Side-chain replacements in a minibinder against a bacterial DUF4911 domain-containing protein

Target sequence: MDTHDPRQTRKSRRIEEAVLEVDGVVGVRIWELSDRVEVGIRVAPIDAAPDVLQRVRELIEAMREGDERWEIGLLTEP

Starting binder, 85 residues: SNFLNSPEVSEGRREMVRSSLEYILDFIDNGKIDDAIEMAEVAEGLMKSGKAAPAIRAIFREAARLLKNGEYDRAKEAIKRFMAQ

Computed backbone of the complex, before any changes:
């Protein structure tokens, strides 16, 4: 599967921009794979992580189109 | 478990799963058991596809189960064993 799809890359940038606006999100990293896009988020404060992750999941589901596959998760501090 | 380091687990998935497990360990160590349970349940629900997903969901599900039963040391040991292989 070809991971160099300009439509997917534009969608990933729209997702990144939207996710960065969610309260508690302090960083976003995107991995574009052949079969899915993985979205890692950094959250502050640490205690908010489960709630923020749920809100990001809901946001991405609301933006999801067709058979797009998105996988979301947490990243720790660098 | 050895499969977090396997080639079928992407770099992003590996980092995100390890991060979620580390969050759970930190919540347990700080006595924030409800947060640990919530984190485990959320992380399980996010792991939808791939050959490694059932095993990853299983560690999050087991951690939540153990935490709900008050078996905090067992939950930590299961998580650490999973990450250490």
């Amino acid at each position: 599967m070809d991971t160099h799809d300009p439509r997917q890359t534009r969608k990933s940038r729209r997702i990144e921009e939207a996710v960065l606006e969610v309260d508690g999100v302090v960083g976003v990293r995107i991995w574009e794979l052949s079969d899915r896009v993985e979205v890692g988020i950094r959250v502050a404060p640490i205690d908010a992580a489960p709630d923020v992750l749920q809100r990001v999941r809901e946001l991405i589901e609301a933006m999801r189109e067709g058979d797009e596959r998105w996988e979301i998760g947490l990243l720790t501090e660098p | 478990s050895n499969f977090l380091n396997s080639p079928e687990v992407s770099e992003g998935r590996r980092e995100m799963v390890r991060s979620s497990l580390e969050y759970i360990l930190d919540f347990i160590d700080n006595g924030k058991i409800d947060d640990a349970i919530e984190m485990a349940e959320v992380a399980e629900g996010l792991m939808k596809s791939g050959k490694a997903a059932p095993a990853i969901r299983a560690i999050f599900r087991e951690a939540a189960r153990l935490l709900k039963n008050g078996e905090y040391d067992r939950a930590k040991e299961a998580i650490k064993r999973f990450m250490a292989q």

In the starting complex, binder helix 1 lies across the target's strands, including Glu38, Gly40 and Glu71 to Leu74. Helix 2 and the following loop meet the helical target residues from Asp47 to Arg57. All structures and binding outcomes here are computed predictions, not measurements. Each mutant is made from the working design, the best so far, and compared with it.

Mutant 1. The replacement is binder methionine 16 to glutamate. Predicted affinity falls sharply. Met16 packs against target Glu38, Gly40, Ile72 and Gly73, whereas the mutant has no reliable binding pose. Burying a carboxylate beside an acidic residue is probably costly.

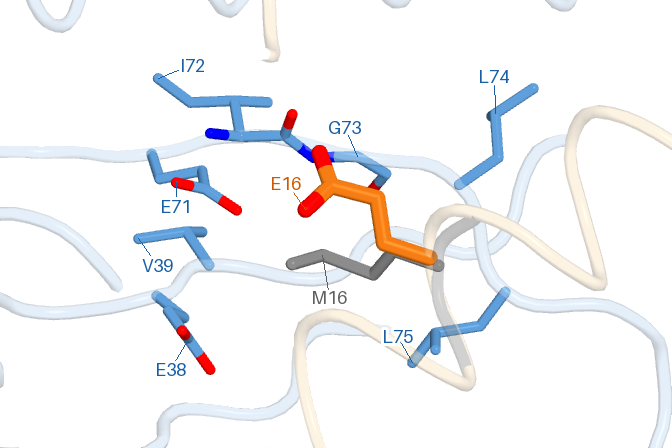
Methionine 16 to glutamate, overlaid on the earlier pose near target Glu38, Ile72 and Gly73, with the old side chain gray, the new one orange and target residues blue. These views use one predicted model apiece and draw its polar contacts as dashes; some don't hold up in repeat predictions, and the text doesn't count them.

Mutant 2. Following binder methionine 16 to glutamine, predicted affinity decreases greatly. The binder shifts pose, with Gln16 against target Arg36 and Glu71 and hydrogen-bonded to Arg69. Since a neutral amide also fares poorly, the original patch seems to need a nonpolar group.

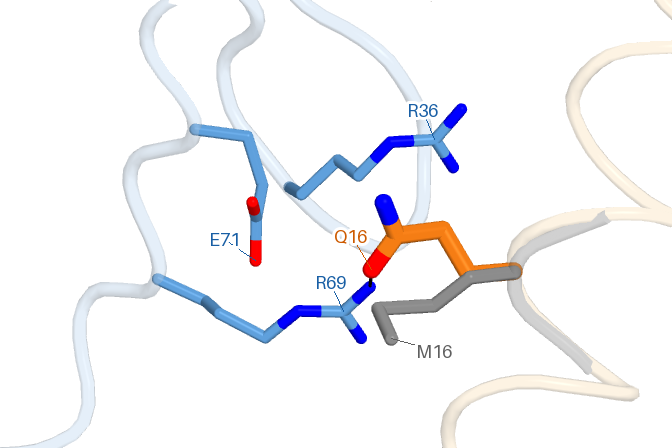
Methionine 16 to glutamine near target Arg36, Arg69 and Glu71, with the old binder overlaid on the new pose.

Mutant 3. With binder lysine 48 to isoleucine, modelled affinity probably stays level. Lys48 only grazes target Glu61 and Ile48 makes no lasting contact, so little is at stake. The working design is unchanged.

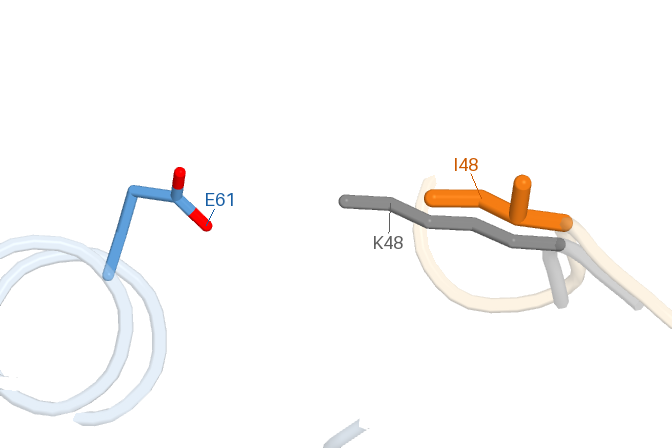
Lysine 48 to isoleucine near target Glu61.

Mutant 4. As a result of binder asparagine 2 to leucine, serine 10 to phenylalanine and methionine 47 to lysine, predicted affinity drops steeply. No dependable pose emerges. In the working design, Asn2 has no stable contact, Ser10 hydrogen-bonds to target Glu38 and Met47 rests on target Glu71. This mutant alone cannot assign the loss.

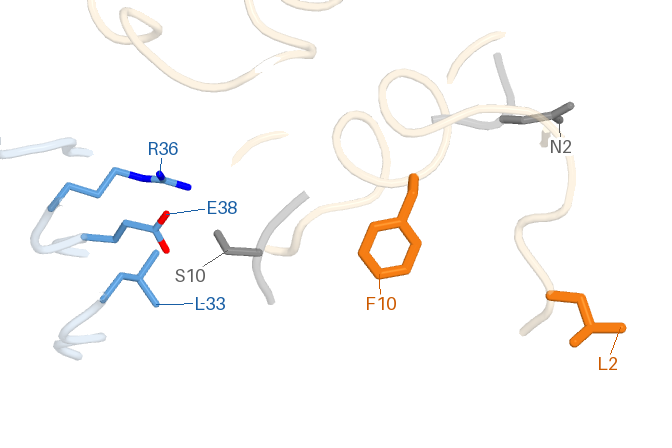
Serine 10 to phenylalanine and asparagine 2 to leucine, overlaid on the earlier pose with target Leu33, Arg36 and Glu38.

Mutant 5. In helix 2, binder glutamate 38 to aspartate leaves predicted binding essentially as it is. The shorter side chain still packs on target Pro50 and no longer approaches the like-charged Asp51. That repulsion appears minor, and Glu38 stays.

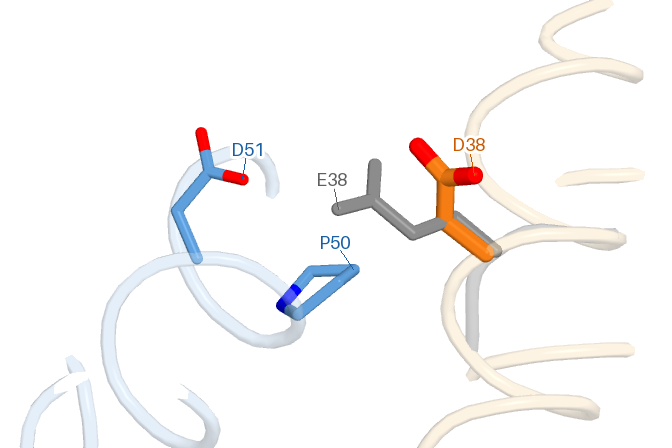
Glutamate 38 to aspartate beside target Pro50 and Asp51.

Mutant 6. Relative to the working design, binder leucine 46 to histidine lowers predicted affinity. Leu46 packs on target Leu53, Arg57 and Ile72, while His46 keeps only the last two. Binder Lys32 also stops packing on target Asp47. A flat, polar ring probably suits this largely aliphatic patch less well.

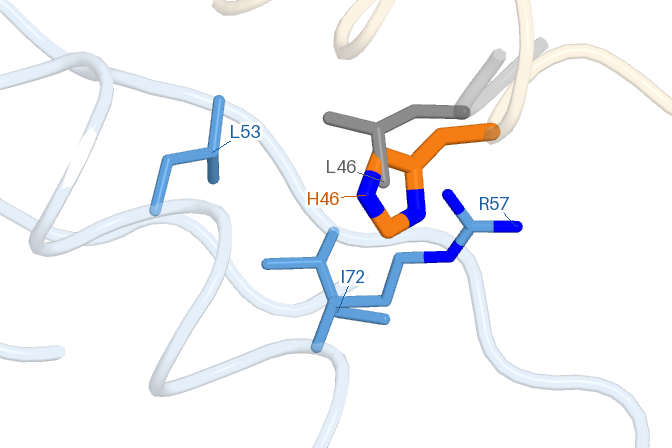
Leucine 46 to histidine among target Leu53, Arg57 and Ile72.

Mutant 7. The replacements are binder serine 10 to lysine, arginine 13 to isoleucine and glutamate 22 to glutamine. Computed affinity is much worse, with no credible pose. Ser10 normally hydrogen-bonds to target Glu38, while Arg13 makes a backbone hydrogen bond with that residue and a salt bridge with Glu71. Binder Glu22 only brushes target Thr76. Disruption of the polar network is a plausible cause, although no replacement is isolated.

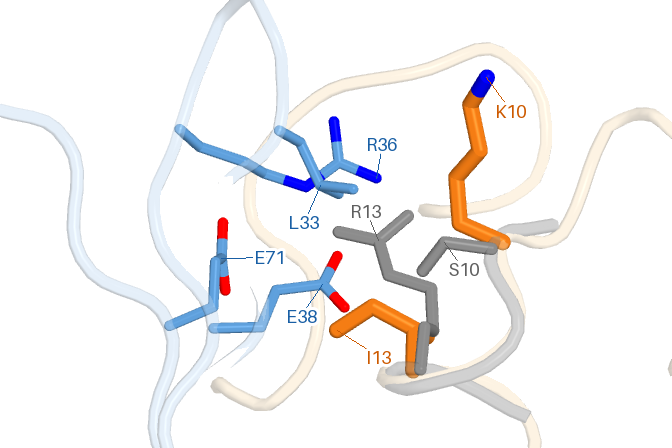
Arginine 13 to isoleucine and serine 10 to lysine, with target Leu33, Arg36, Glu38 and Glu71.

Mutant 8. Following binder phenylalanine 27 to tyrosine, predicted affinity increases. The ring keeps its packing on target Asp47 and Pro50, and now also contacts Ile46 and hydrogen-bonds to its backbone. The added hydroxyl probably helps by satisfying a backbone group without sacrificing aromatic packing. This becomes the working design.

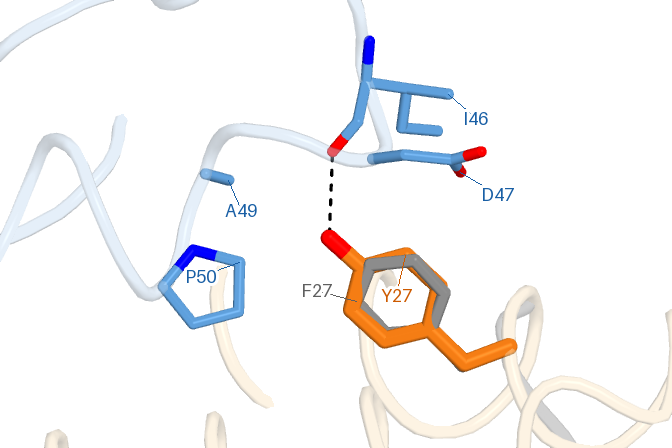
Phenylalanine 27 to tyrosine beside target Ile46, Asp47, Ala49 and Pro50.

Mutant 9. With binder lysine 32 to tyrosine, glutamate 38 to aspartate and lysine 48 to glutamine, expected affinity probably remains level. Position 32 gives up its packing and salt bridge with target Asp47, and binder Ser49 loses a hydrogen bond to target Arg69. Meanwhile, positions 38 and 48 shed like-charge approaches to target Asp51 and Arg57, respectively. These effects may cancel or may all be small. None of the replacements is kept.

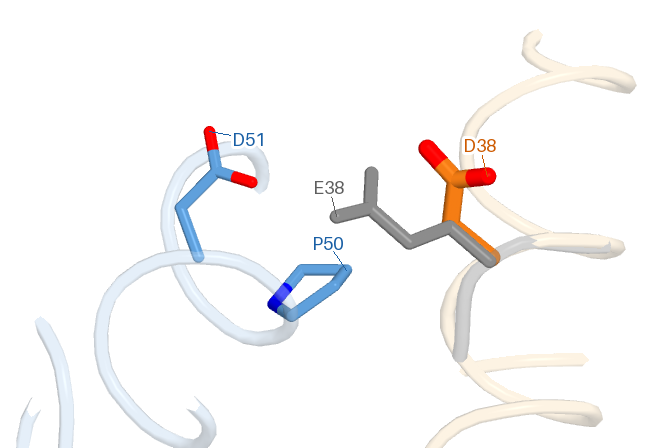
Glutamate 38 to aspartate, one of three replacements, near target Pro50 and Asp51.

Mutant 10. As a result of binder serine 10 to alanine, serine 19 to phenylalanine and glutamate 38 to aspartate, predicted affinity decreases sharply. The model finds no convincing pose. Asp38 is tolerated alone, which points toward the serines. Ser19 hydrogen-bonds to the backbone of target Leu74 and Thr76 and packs on Leu75, where a phenyl ring may not fit. Ala10, however, also lacks the hydroxyl of Ser10, so either could be responsible.

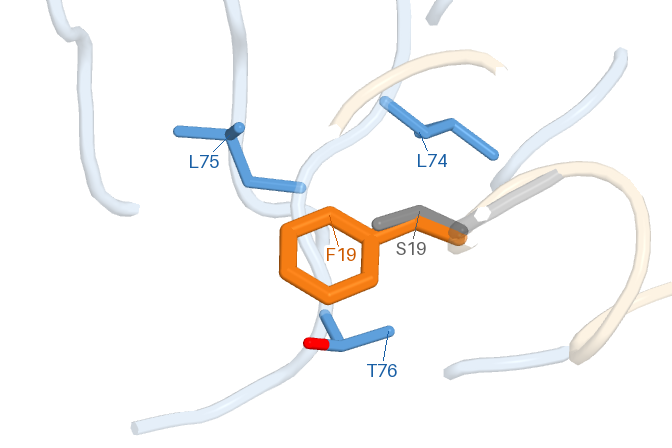
Serine 19 to phenylalanine, overlaid on the earlier pose beside target Leu74, Leu75 and Thr76.

Mutant 11. A charge reversal, binder glutamate 38 to lysine, leaves predicted binding about the same. Lys38 still packs on target Pro50 and forms a salt bridge with Asp51. Water may screen this pair enough that it adds little. The replacement is not carried forward.

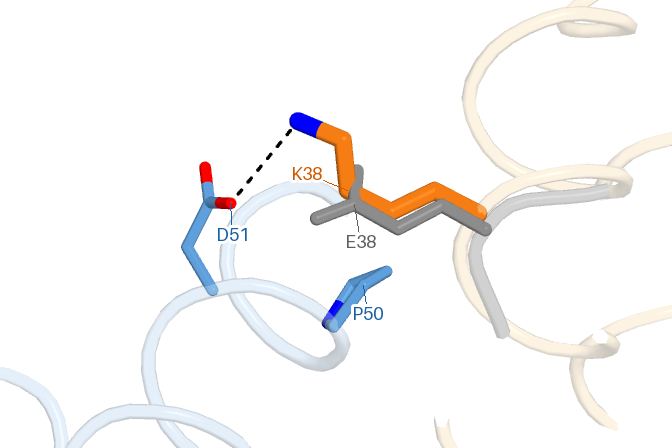
Glutamate 38 to lysine beside target Pro50 and Asp51.

Mutant 12. Against the working design, binder leucine 46 to asparagine lowers modelled affinity. Packing on target Leu53, Arg57 and Ile72 gives way to hydrogen bonds with Arg57 and the Ile72 backbone. Binder Met16 also loses target Ile72, and binder Val42 loses target Gln54. As with histidine, a polar side chain seems a poor substitute for leucine's hydrophobic surface.

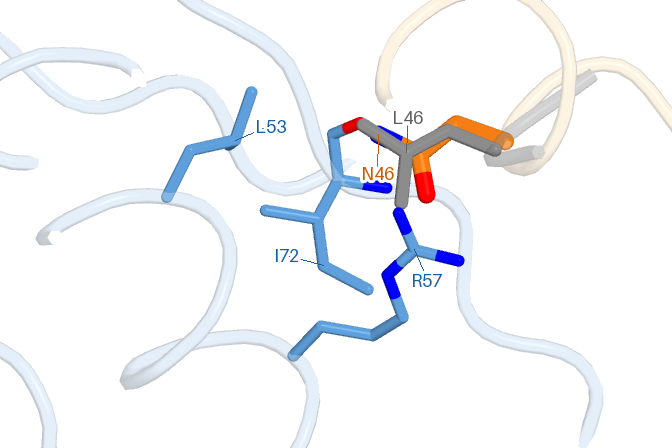
Leucine 46 to asparagine among target Leu53, Arg57 and Ile72.

Mutant 13. The replacement is binder methionine 47 to lysine. Predicted affinity improves. Both side chains make only marginal contact with target Glu71, and binder Val42 stops packing on target Gln54, so the contacts do not explain the gain. This becomes the working design, and it suggests that the loss in mutant 4 arises from the other replacements.

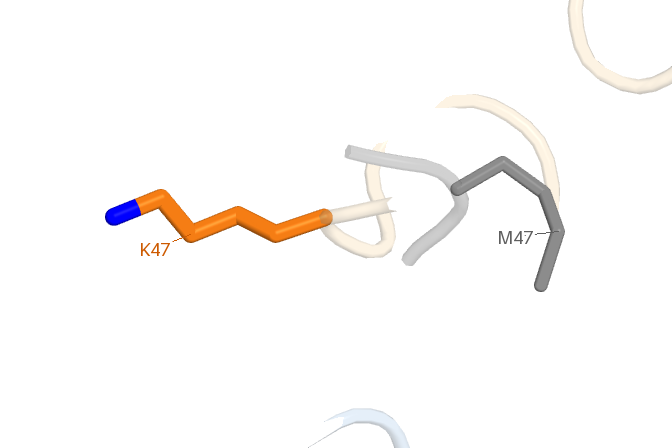
Methionine 47 to lysine, with the old binder overlaid on the new pose and no target residue close enough to draw.

Mutant 14. Following binder methionine 16 to tyrosine, predicted affinity falls markedly. Tyr16 packs on target Glu38, Gly73 and Leu74 and hydrogen-bonds to Glu71, but leaves Gly40 and Ile72. Binder Ser19 and Leu46 lose their packing on target Leu74 and Ile72, respectively. Together, the replacements at position 16 suggest a need for a chain that is both nonpolar and slender enough to lie over the target's glycines.

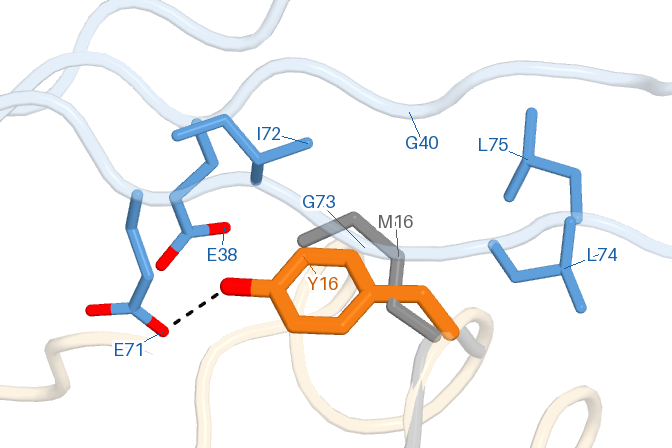
Methionine 16 to tyrosine over target Glu38, Gly40 and Glu71 to Leu75.

Mutant 15. With binder serine 10 to phenylalanine, computed affinity probably sinks far below that of the working design. The hydrogen bond to target Glu38 disappears, and Phe10 finds no stable partner. Binder Arg13 trades its backbone hydrogen bond with that glutamate for a salt bridge. Binder Glu15 and Met16 lose target Trp31 and Ile72, respectively, although binder Met39 gains target Leu53. Ser10 appears to position the start of helix 1, and its replacement could account for mutant 4.

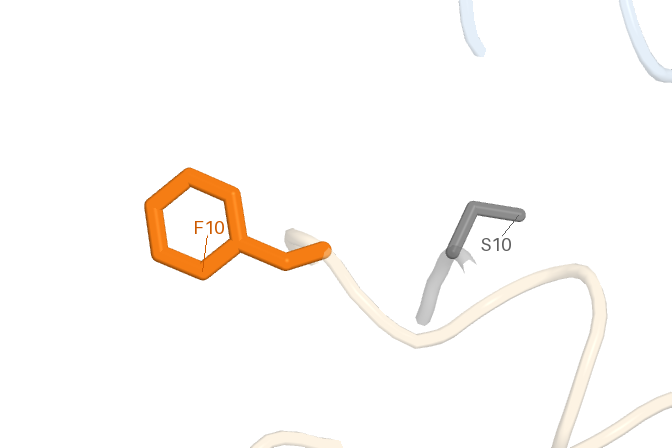
Serine 10 to phenylalanine, with the old binder overlaid on the new pose and no target residue within drawing range.

Mutant 16. As a result of binder serine 20 to threonine, aspartate 26 to tyrosine and aspartate 35 to leucine, predicted affinity increases. Thr20, like the serine, scarcely reaches target Leu74. Tyr26 packs on target Ile46, which Asp26 only skims, while binder Tyr27 gives up its own packing there. Leu35 replaces a like-charge approach to target Asp47 with packing on Asp47 and Pro50. More nonpolar contact and less repulsion could explain the gain, but individual contributions are unresolved. All three enter the working design.

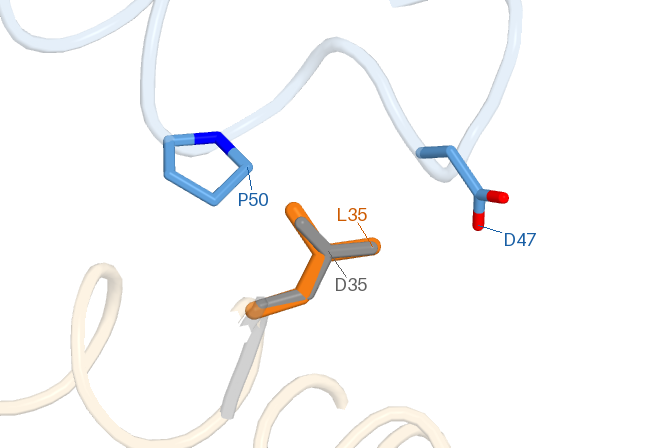
Aspartate 35 to leucine, one of three replacements, beside target Asp47 and Pro50.

Mutant 17. In this new background, binder glutamate 38 to lysine leaves predicted binding roughly unchanged. Packing on target Pro50 persists and the salt bridge with Asp51 forms again without evident benefit. Glu38 is retained.

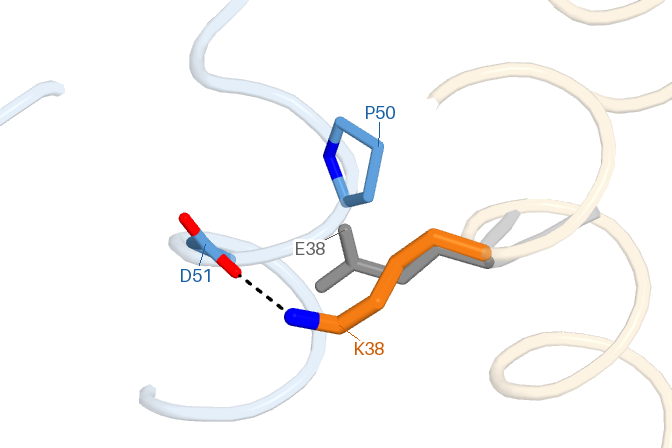
Glutamate 38 to lysine in the updated binder, near target Pro50 and Asp51.

The best design overall is mutant 16, which differs from the start by Thr20, Tyr26, Tyr27, Leu35 and Lys47. It is predicted to bind far better than the starting binder, and its interface is modelled with confidence.

Final binder: SNFLNSPEVSEGRREMVRSTLEYILYYIDNGKIDLAIEMAEVAEGLKKSGKAAPAIRAIFREAARLLKNGEYDRAKEAIKRFMAQ

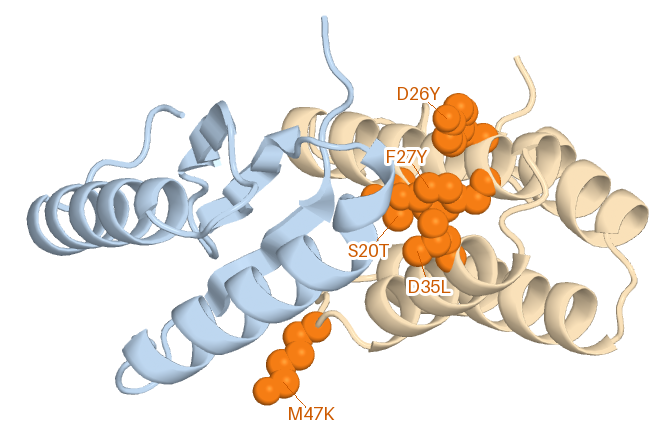
The whole final complex, with the target pale blue, the binder pale orange and side chains that differ from the start as orange spheres.

Against the target's strands, the predictions favor a slender, nonpolar binder Met16 over target Gly40, Ile72 and Gly73, and a small hydrogen-bonding Ser10 at target Glu38. Binder Arg13 and Ser19 supply further polar contacts, though neither is replaced alone. Binder position 46 favors an aliphatic side chain against target Arg57 and Ile72.

Around target Ile46 to Pro50, the predictions favor a binder Tyr27 that bonds to the backbone and, as a group with Thr20, the packing residues Tyr26 and Leu35 in place of aspartates. Binder Tyr23 and Met39 also pack in this region but are untested. Lysine is preferred to methionine at binder position 47 for unclear reasons, while positions 38 and 48 tolerate the changes tried. The predictions argue against polar or bulky residues at binder position 16, polar residues at 46 and phenylalanine at 10, and they do not reward new hydrogen bonds gained at the expense of nonpolar packing.